# Mutating a helical minibinder against a Corynebacterium PTS glucose transporter subunit IIA

Target, PTS glucose transporter subunit IIA from Corynebacterium: MFGFGKKTKVHAPCEGEVCAMSEVDDPVFADGMMGQGFALKPAGGVLEVTAPIDGTLVTVFPTGHAFALKSDKGLEVLVHVGIDTVSMKGRGFERLVEKGQSVSQGTPIVRVDFSEIEKEGFSTIIPVVFTNKKQVKDAEIHTAQAVTPADVACEVSMN

Starting minibinder, 63 residues: NMIRRILKRMLRIVDNMVFYAEIALWMLESDPDPEGNRRIRRIVEEILRELQEIERRLEEALA

Backbone model:
């Protein structure tokens, strides 16, 4: 019997539009240097950016602009809120969960005021990247103009 | 003023480099051959510390 890996369902991290990684304004993400993934264009305003999968938080950056999770199946996911937003030094971001904590999909990880990102002239787009590239066979993106964290944005096949 | 704008641009570049170095360290820790990456990890750690010092100095200049 062939061993069939289950697909991991990866949810939208917040309300918005799911689009291709190629729409990200940063070649490090758009060119796949960090791995396969998708992007989310947030609806705007103040939103909670949530865990896209069940897992353990391997990091929540002190600035709150990015966090990473690892699932029990070994999928590693980086969620990066906006572009160049590390330089905001946490302004507009409120970390809600600490590194090392186990969370379920949909758990708020960081509260983001996207208008603060826009005031800096930065893109608000949210790359969601599967960083353990050797373990990721394929990422099937479900592009959609209006999603919430209840919606599956991507299905990942592991090697 | 022009000098302040240049320093702000330098700070943005340095902040992104700090973030990329931190990501590189995380990816090196996740690699299945951590002994093979020991030298590179040490070099990136040294680079990160140097970048953080530059960041601090730029922040002081802009304060």
């Amino acid at each position: 019997m062939f061993g069939f890996g289950k697909k991991t369902k990866v949810h939208a991290p917040c309300e918005g539009e799911v689009c291709a990684m190629s729409e990200v304004d940063d070649p490090v993400f758009a060119d796949g240097m960090m791995g396969q993934g998708f992007a989310l264009k947030p609806a705007g305003g103040v939103l909670e950016v949530t865990a896209p999968i069940d897992g353990t938080l391997v990091t929540v950056f002190p600035t709150g602009h990015a966090f990473a999770l690892k699932s029990d199946k070994g999928l590693e996911v980086l969620v990066h809120v906006g572009i160049d937003t590390v330089s905001m030094k946490g302004r507009g971001f409120e970390r809600l969960v600490e590194k090392g904590q186990s969370v379920s999909q949909g758990t708020p990880i960081v509260r983001v005021d996207f208008s603060e990102i826009e005031k800096e002239g930065f893109s608000t787009i949210i790359p969601v990247v599967f960083t353990n590239k050797k373990q990721v066979k394929d990422a099937e993106i479900h592009t959609a103009q209006a999603v919430t964290p209840a919606d599956v944005a991507c299905e990942v096949s592991m090697n | 003023n022009m000098i302040r704008r240049i320093l702000k641009r330098m700070l943005r570049i340095v902040d992104n480099m700090v973030f990329y170095a931190e990501i590189a360290l995380w990816m090196l820790e996740s690699d299945p051959d951590p002994e093979g990456n020991r030298r590179i990890r040490r070099i990136v750690e040294e680079i990160l510390r140097e970048l953080q010092e530059i960041e601090r100095r730029l922040e002081e200049a802009l304060a």

The site is a largely hydrophobic patch with a polar rim. Target strands supply V58, A68, L78 and H80, loops add M34, F61, H65 and T131, and V28 and V86 sit in helices. Around the edge lie the target's D26, D84, S87, K89 and F122.

The starting binder lays helix 1 across this patch, presenting F19, Y20, E22, I23 and W26. Earlier in that helix, R12, D15 and N16 meet the rim, while E55 and E59 from helix 2 join D15 in salt bridges to target K89. Every structure and every effect on binding described here comes from a prediction model, so treat them as plausible estimates that nobody has measured.

## Round 1: D15T/Y20H

D15T/Y20H is predicted to bind more weakly than the starting design. Binder D15 lies against target S87 and pairs with K89, while Y20 covers target V28 and hydrogen-bonds to D26. Threonine has no charge to offer the lysine, and histidine is a shorter, more polar cover for the valine. Either change could matter, but the variant cannot be placed reliably on the target, so its contacts are unknown. The starting design remains the current lead.

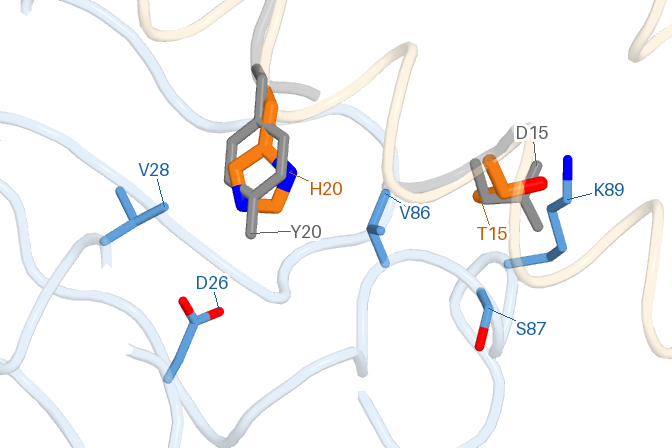
D15T/Y20H beside target D26, V28, S87 and K89, with old side chains in gray, new ones in orange and target residues in blue. Each close-up shows one of several predicted models, with close polar atoms joined by dashes; some don't hold up in repeat predictions, and the text doesn't count them.

## Round 2: Y20L/E55K

Y20L/E55K is predicted to be deleterious and is dropped. Leucine keeps binder position 20 hydrophobic but has neither the ring that rests on target V28 nor the hydroxyl that reaches D26. E55K puts a positive charge where a glutamate paired with target K89. Repulsion is a reasonable suspicion, though the model settles on no clear complex and the two effects cannot be separated.

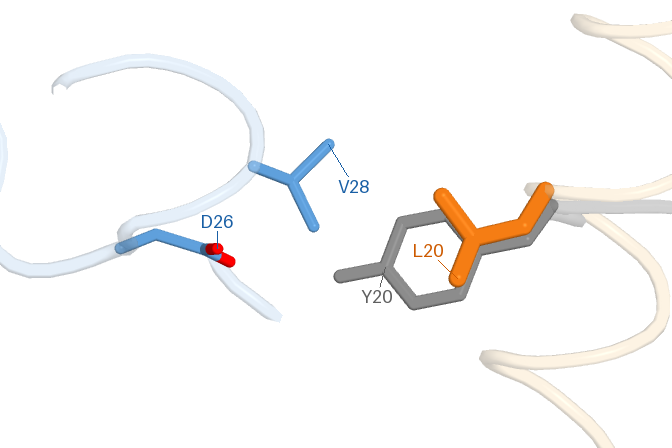
Y20L shown with target D26 and V28.

## Round 3: D15N/E55K

Weaker binding is also predicted for D15N/E55K, leaving the lead unchanged. Asparagine keeps the shape of binder D15 without its charge, and E55K reverses another of the acids around target K89. The binding mode is again uncertain. My inference is that a cluster turned from negative to roughly neutral is a poorer home for the target's lysine.

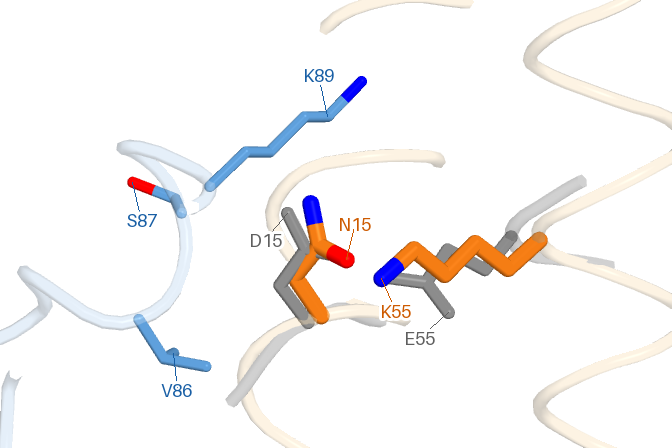
D15N/E55K near target V86, S87 and K89.

## Round 4: I6L/I23V

I6L/I23V is predicted to be beneficial and becomes the current lead. Binder I23 touches target M34, F61 and L78, whereas valine, one carbon smaller, keeps only M34 in this model. Position 6 makes no consistent contact with the target as either residue.

The contacts alone do not explain the gain. A smaller hydrophobic side chain may let helix 1 seat more comfortably, or leucine, a better helix former than isoleucine, may steady the binder itself.

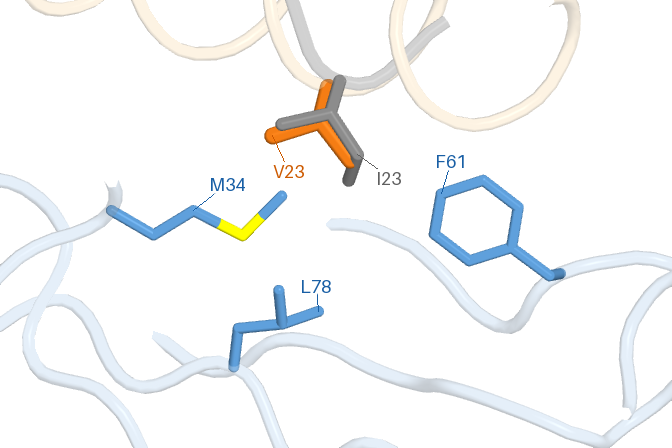
I23V facing target M34, F61 and L78.

## Round 5: N16W/F19V

N16W/F19V is predicted to bind far more weakly, and we set it aside. In the current lead, binder F19 nestles among target F61, H65, A66 and H80, and N16 hydrogen-bonds to target D84. Valine is probably too short to fill the space the ring occupies, while tryptophan puts a bulky group where a small amide fitted. No dependable arrangement emerges to show which matters more.

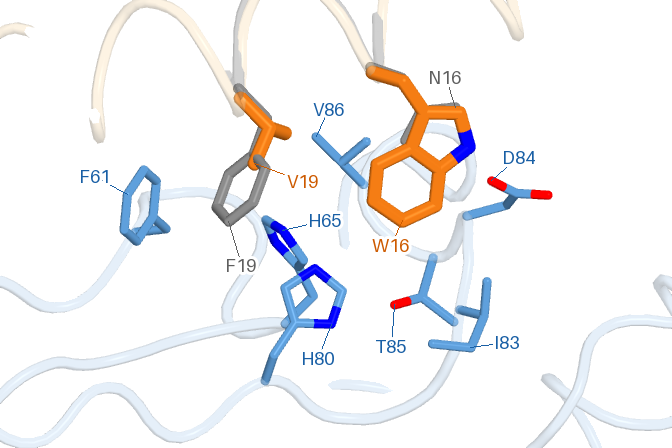
N16W/F19V laid onto the earlier design's pose, with target F61, H65, H80, D84 and V86.

## Round 6: R12F/W26Y

R12F/W26Y is predicted to be neutral, so the lead stays as it is. Binder F12 touches the same target residues that R12 does in the current lead: D84, S87 and F122. Y26 keeps the tryptophan's contacts with target V58, A68 and T131, gives up L78 and adds a hydrogen bond to T131.

Elsewhere, binder N16 loses its hydrogen bond to target D84, and F19 loses touch with A66. Gains and losses may cancel, but the interface seems able to manage without arginine at 12 or tryptophan at 26.

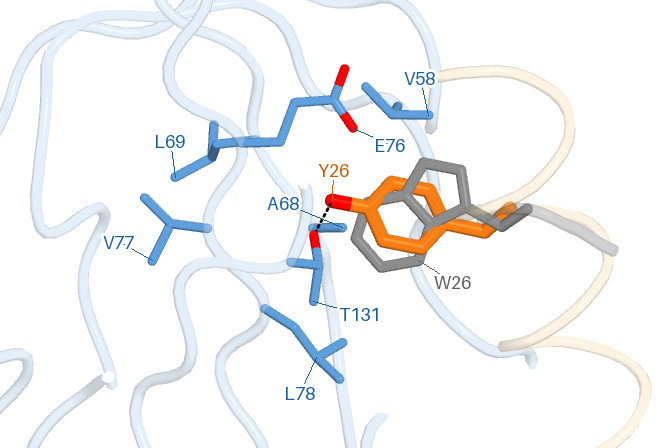
W26Y among target V58, A68, L78 and T131.

## Round 7: F19H/E59Q

F19H/E59Q is predicted to be strongly deleterious and is not kept. Histidine preserves a flat ring at binder position 19, but a smaller, more polar one, which may sit poorly against target F61 and A66 and beside H65 and H80. E59Q also removes the charge behind a salt bridge to target K89. The model cannot dock this variant convincingly, and either mutation could be responsible.

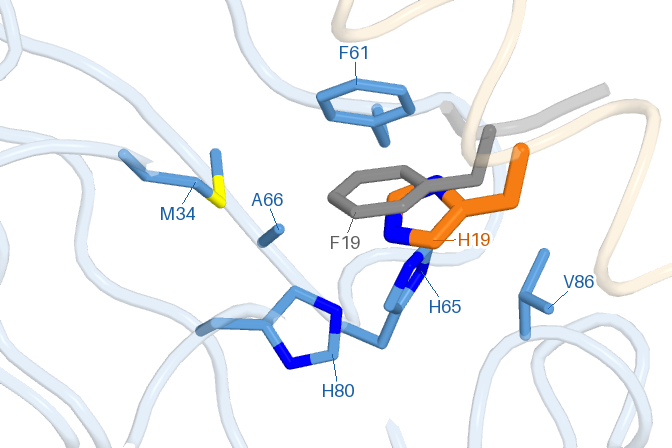
F19H surrounded by target F61, H65, A66 and H80.

## Round 8: W26M/P34A

W26M/P34A is predicted to bind more tightly and takes over as the current lead, with I6L/I23V retained. Binder M26 still covers target V58, A68 and T131, though it lacks the tryptophan's contact with L78. A flexible, nonpolar methionine may follow this strand surface more easily than a rigid indole.

Binder position 34, in helix 2, has no persistent target contact before or after. Replacing its proline with alanine could alter the local backbone, so the gain belongs to the pair.

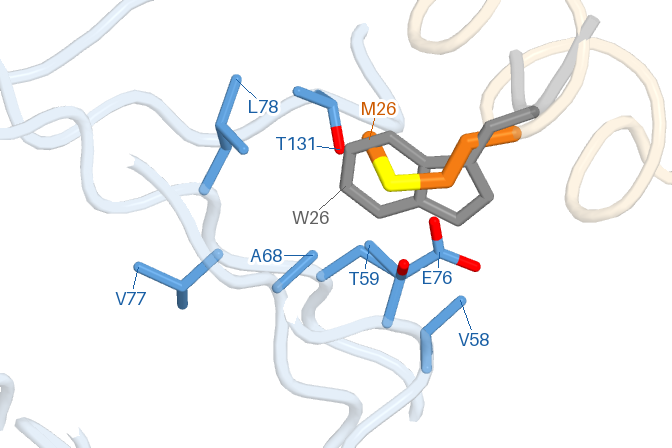
W26M against target V58, A68, L78 and T131.

## Round 9: F19Y/E22S

For F19Y/E22S the prediction is much weaker binding, and the lead holds. The contacts would not have told you so. Binder Y19 keeps target F61, H65, A66 and H80, adds V86 and hydrogen-bonds to H80, while S22 touches target F61 as E22 did. Binder Y20 also gains a hydrogen bond to target D26, although D15 slips away from S87.

Burying a hydroxyl may cost more than its hydrogen bond repays, or serine may weaken the helix and cover F61 less well. Extra contacts need not mean a better design.

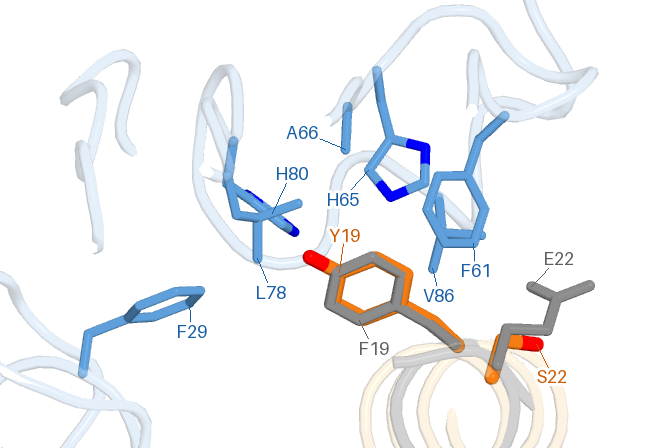
F19Y/E22S with target F61, H65, A66, H80 and V86.

## Round 10: V23F/S30Y

V23F/S30Y is predicted to be highly deleterious and goes no further. In the current lead, binder V23 touches target M34 and L78; phenylalanine keeps both and extends to T131. Binder S30 hydrogen-bonds to target E76, and tyrosine trades that bond for packing against V58 and E76.

Two large rings in place of small side chains may prop the helix away from its best fit. That would agree with round 4, but the lost hydrogen bond is also a candidate.

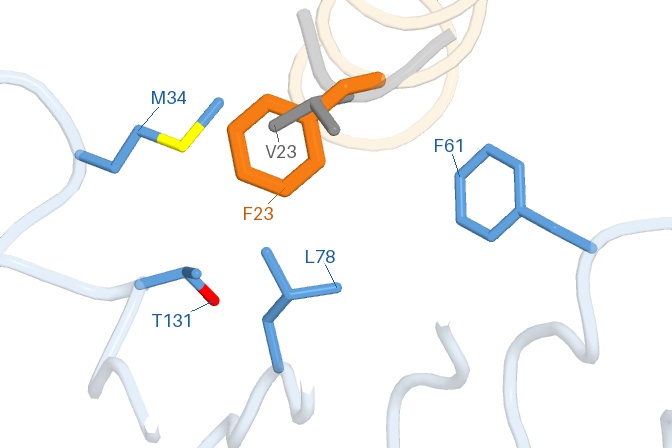
V23F beside target M34, F61, L78 and T131.

## Round 11: M26E/M27L

M26E/M27L is predicted to bind much more weakly and is discarded. Glutamate brings a charge to the mostly nonpolar surface that binder M26 covers at target V58, A68 and T131, with the target's acidic E76 nearby. M27L is chemically milder, but branches a side chain that lies along target K133. I suspect the glutamate more, although the complex is too uncertain to confirm it.

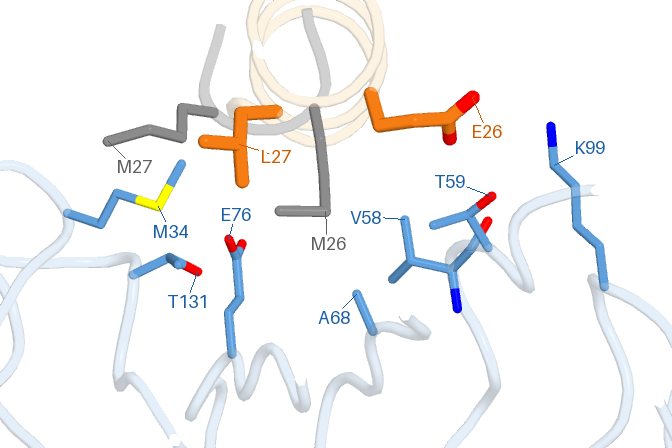
M26E/M27L near target M34, V58, A68, E76 and T131.

## Round 12: D15F/F19I

A large loss of affinity is predicted for D15F/F19I, so the lead is unchanged. Phenylalanine at binder position 15 cannot form the salt bridge to target K89 and brings a greasy ring to the polar S87. Isoleucine at 19 is hydrophobic but, like valine, lacks a flat face for target F61, H65 and H80. The variant finds no well-defined position, so both explanations remain inferences.

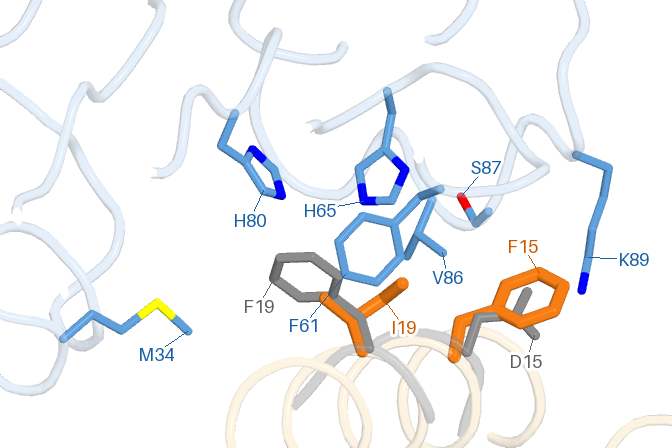
D15F/F19I laid onto the earlier design's pose, with target F61, H65, H80, S87 and K89.

## Round 13: R12Y/M26K

R12Y/M26K is predicted to be severely deleterious and is rejected. Binder R12 leans on target F122 and M26 on V58, A68 and T131, but their replacements cannot be located with any certainty. An aromatic at 12 was tolerated in round 6, which casts more suspicion on the lysine. Taken with round 11, this suggests that position 26 accepts neither charge.

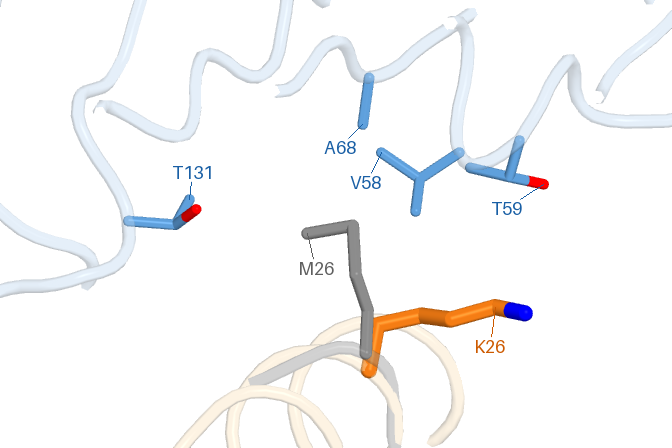
M26K facing target V58, T59, A68 and T131.

## Round 14: E29D/E55Q

E29D/E55Q is predicted to be beneficial, and the variant becomes the current lead. Binder E55 forms a salt bridge to target K89, whereas Q55 only grazes that lysine. Position 29 does not engage the target consistently as either acid.

The contacts offer no direct reason for the gain. Binder D15 and E59 still pair with K89, so perhaps E55 is surplus and neutralizing it eases repulsion among the clustered acids. E29D may contribute too.

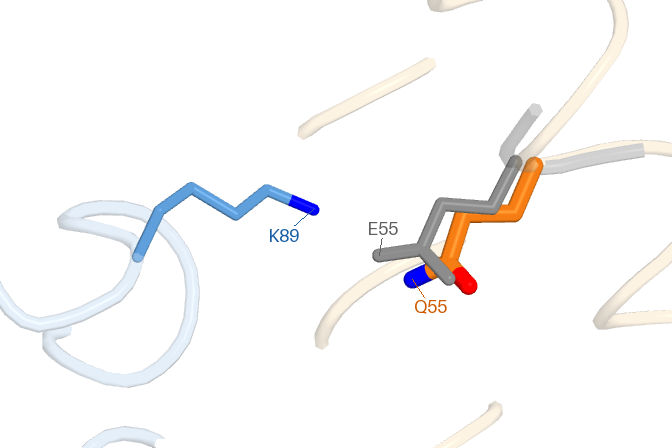
E55Q next to target K89.

## Round 15: Y20K/M27D

Y20K/M27D is predicted to bind far more weakly and is not carried forward. In the current lead, binder Y20 rests on target V28 and M34, and M27 on M34 and K133. On paper, the new lysine could pair with target D26 and the aspartate with K133, yet the model yields no trustworthy complex. Losing the nonpolar cover around target M34 probably outweighs any such pairing.

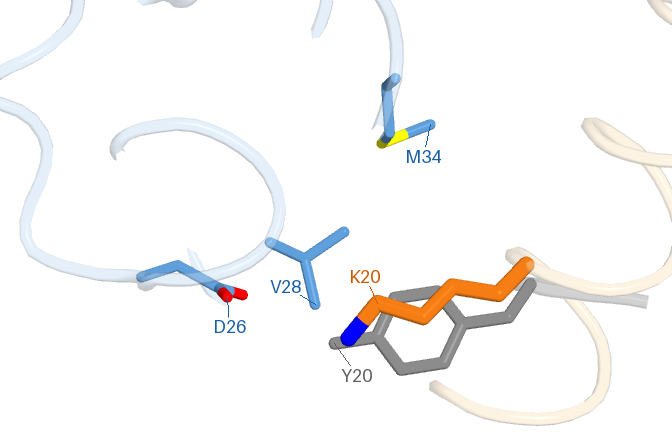
Y20K with target D26, V28 and M34.

## Round 16: F19Y/Q55I

F19Y/Q55I is predicted to be strongly deleterious, and the lead stands. Binder F19 sits among target F61, H65, A66, H80 and V86, while Q55 has only a glancing contact with K89. This time the tyrosine variant has no reliable placement. F19Y is common to this setback and round 9, which points toward the hydroxyl, though isoleucine may also be a poor neighbor for the target's lysine.

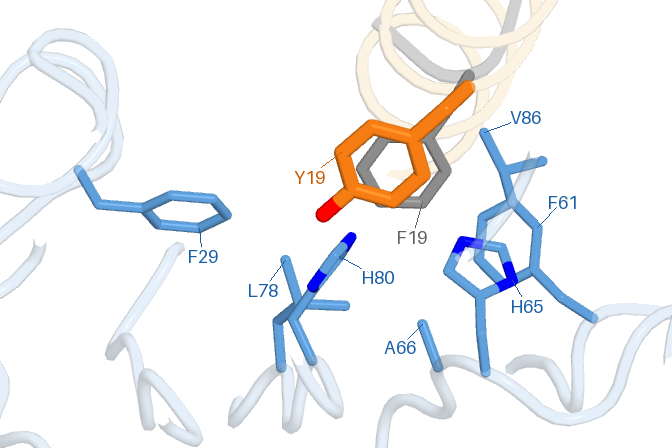
F19Y among target F61, H65, A66, H80 and V86.

## The resulting design

The best design is the lead from round 14, carrying I6L/I23V/W26M/E29D/P34A/E55Q. It is predicted to bind far more tightly than the starting design, and its interface is modelled with confidence.

Final sequence: NMIRRLLKRMLRIVDNMVFYAEVALMMLDSDPDAEGNRRIRRIVEEILRELQEIQRRLEEALA

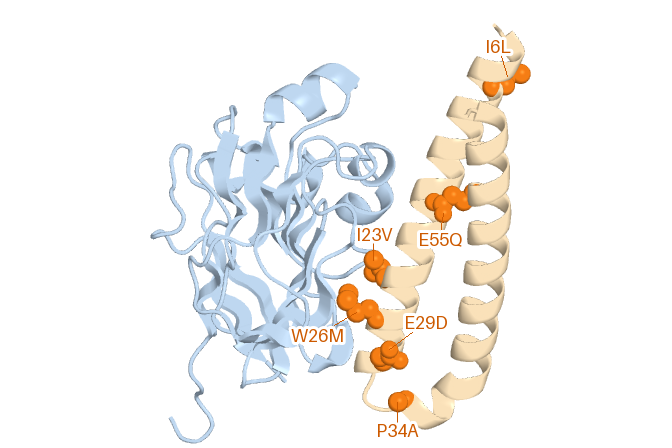
The whole final complex, with the target in pale blue, the binder in pale orange and side chains that differ from the start as orange spheres.

## What this target wants from a binder

The predictions favor a helix with a nonpolar stripe centered on F19, which meets target F61, H65, A66, H80 and V86. Every variant with valine, isoleucine, histidine or tyrosine there is predicted to bind far more weakly. Mutations always came in pairs, however, so no single residue's role is proven.

Along that stripe, the models prefer a small hydrophobic residue at 23, against target M34 and L78, and an uncharged one at 26, over V58, A68 and T131, with methionine in the best design. Binder Y20 and M27 flank target M34, and E22 lies against F61.

At the rim, the predictions favor keeping the acids D15 and E59 for target K89, while position 55 can be a neutral glutamine. Binder N16 hydrogen-bonds to target D84 and S30 to E76. Position 12, against target F122, appears to accept arginine or phenylalanine. In the loop after helix 1, binder D31 pairs with target K134 and P32 touches Q135, though neither was varied.

The predictions argue against charges at 20, 26 and 27, large rings at 23 and 30, lysine at 55, and giving up the phenylalanine at 19 for the sake of an extra hydrogen bond.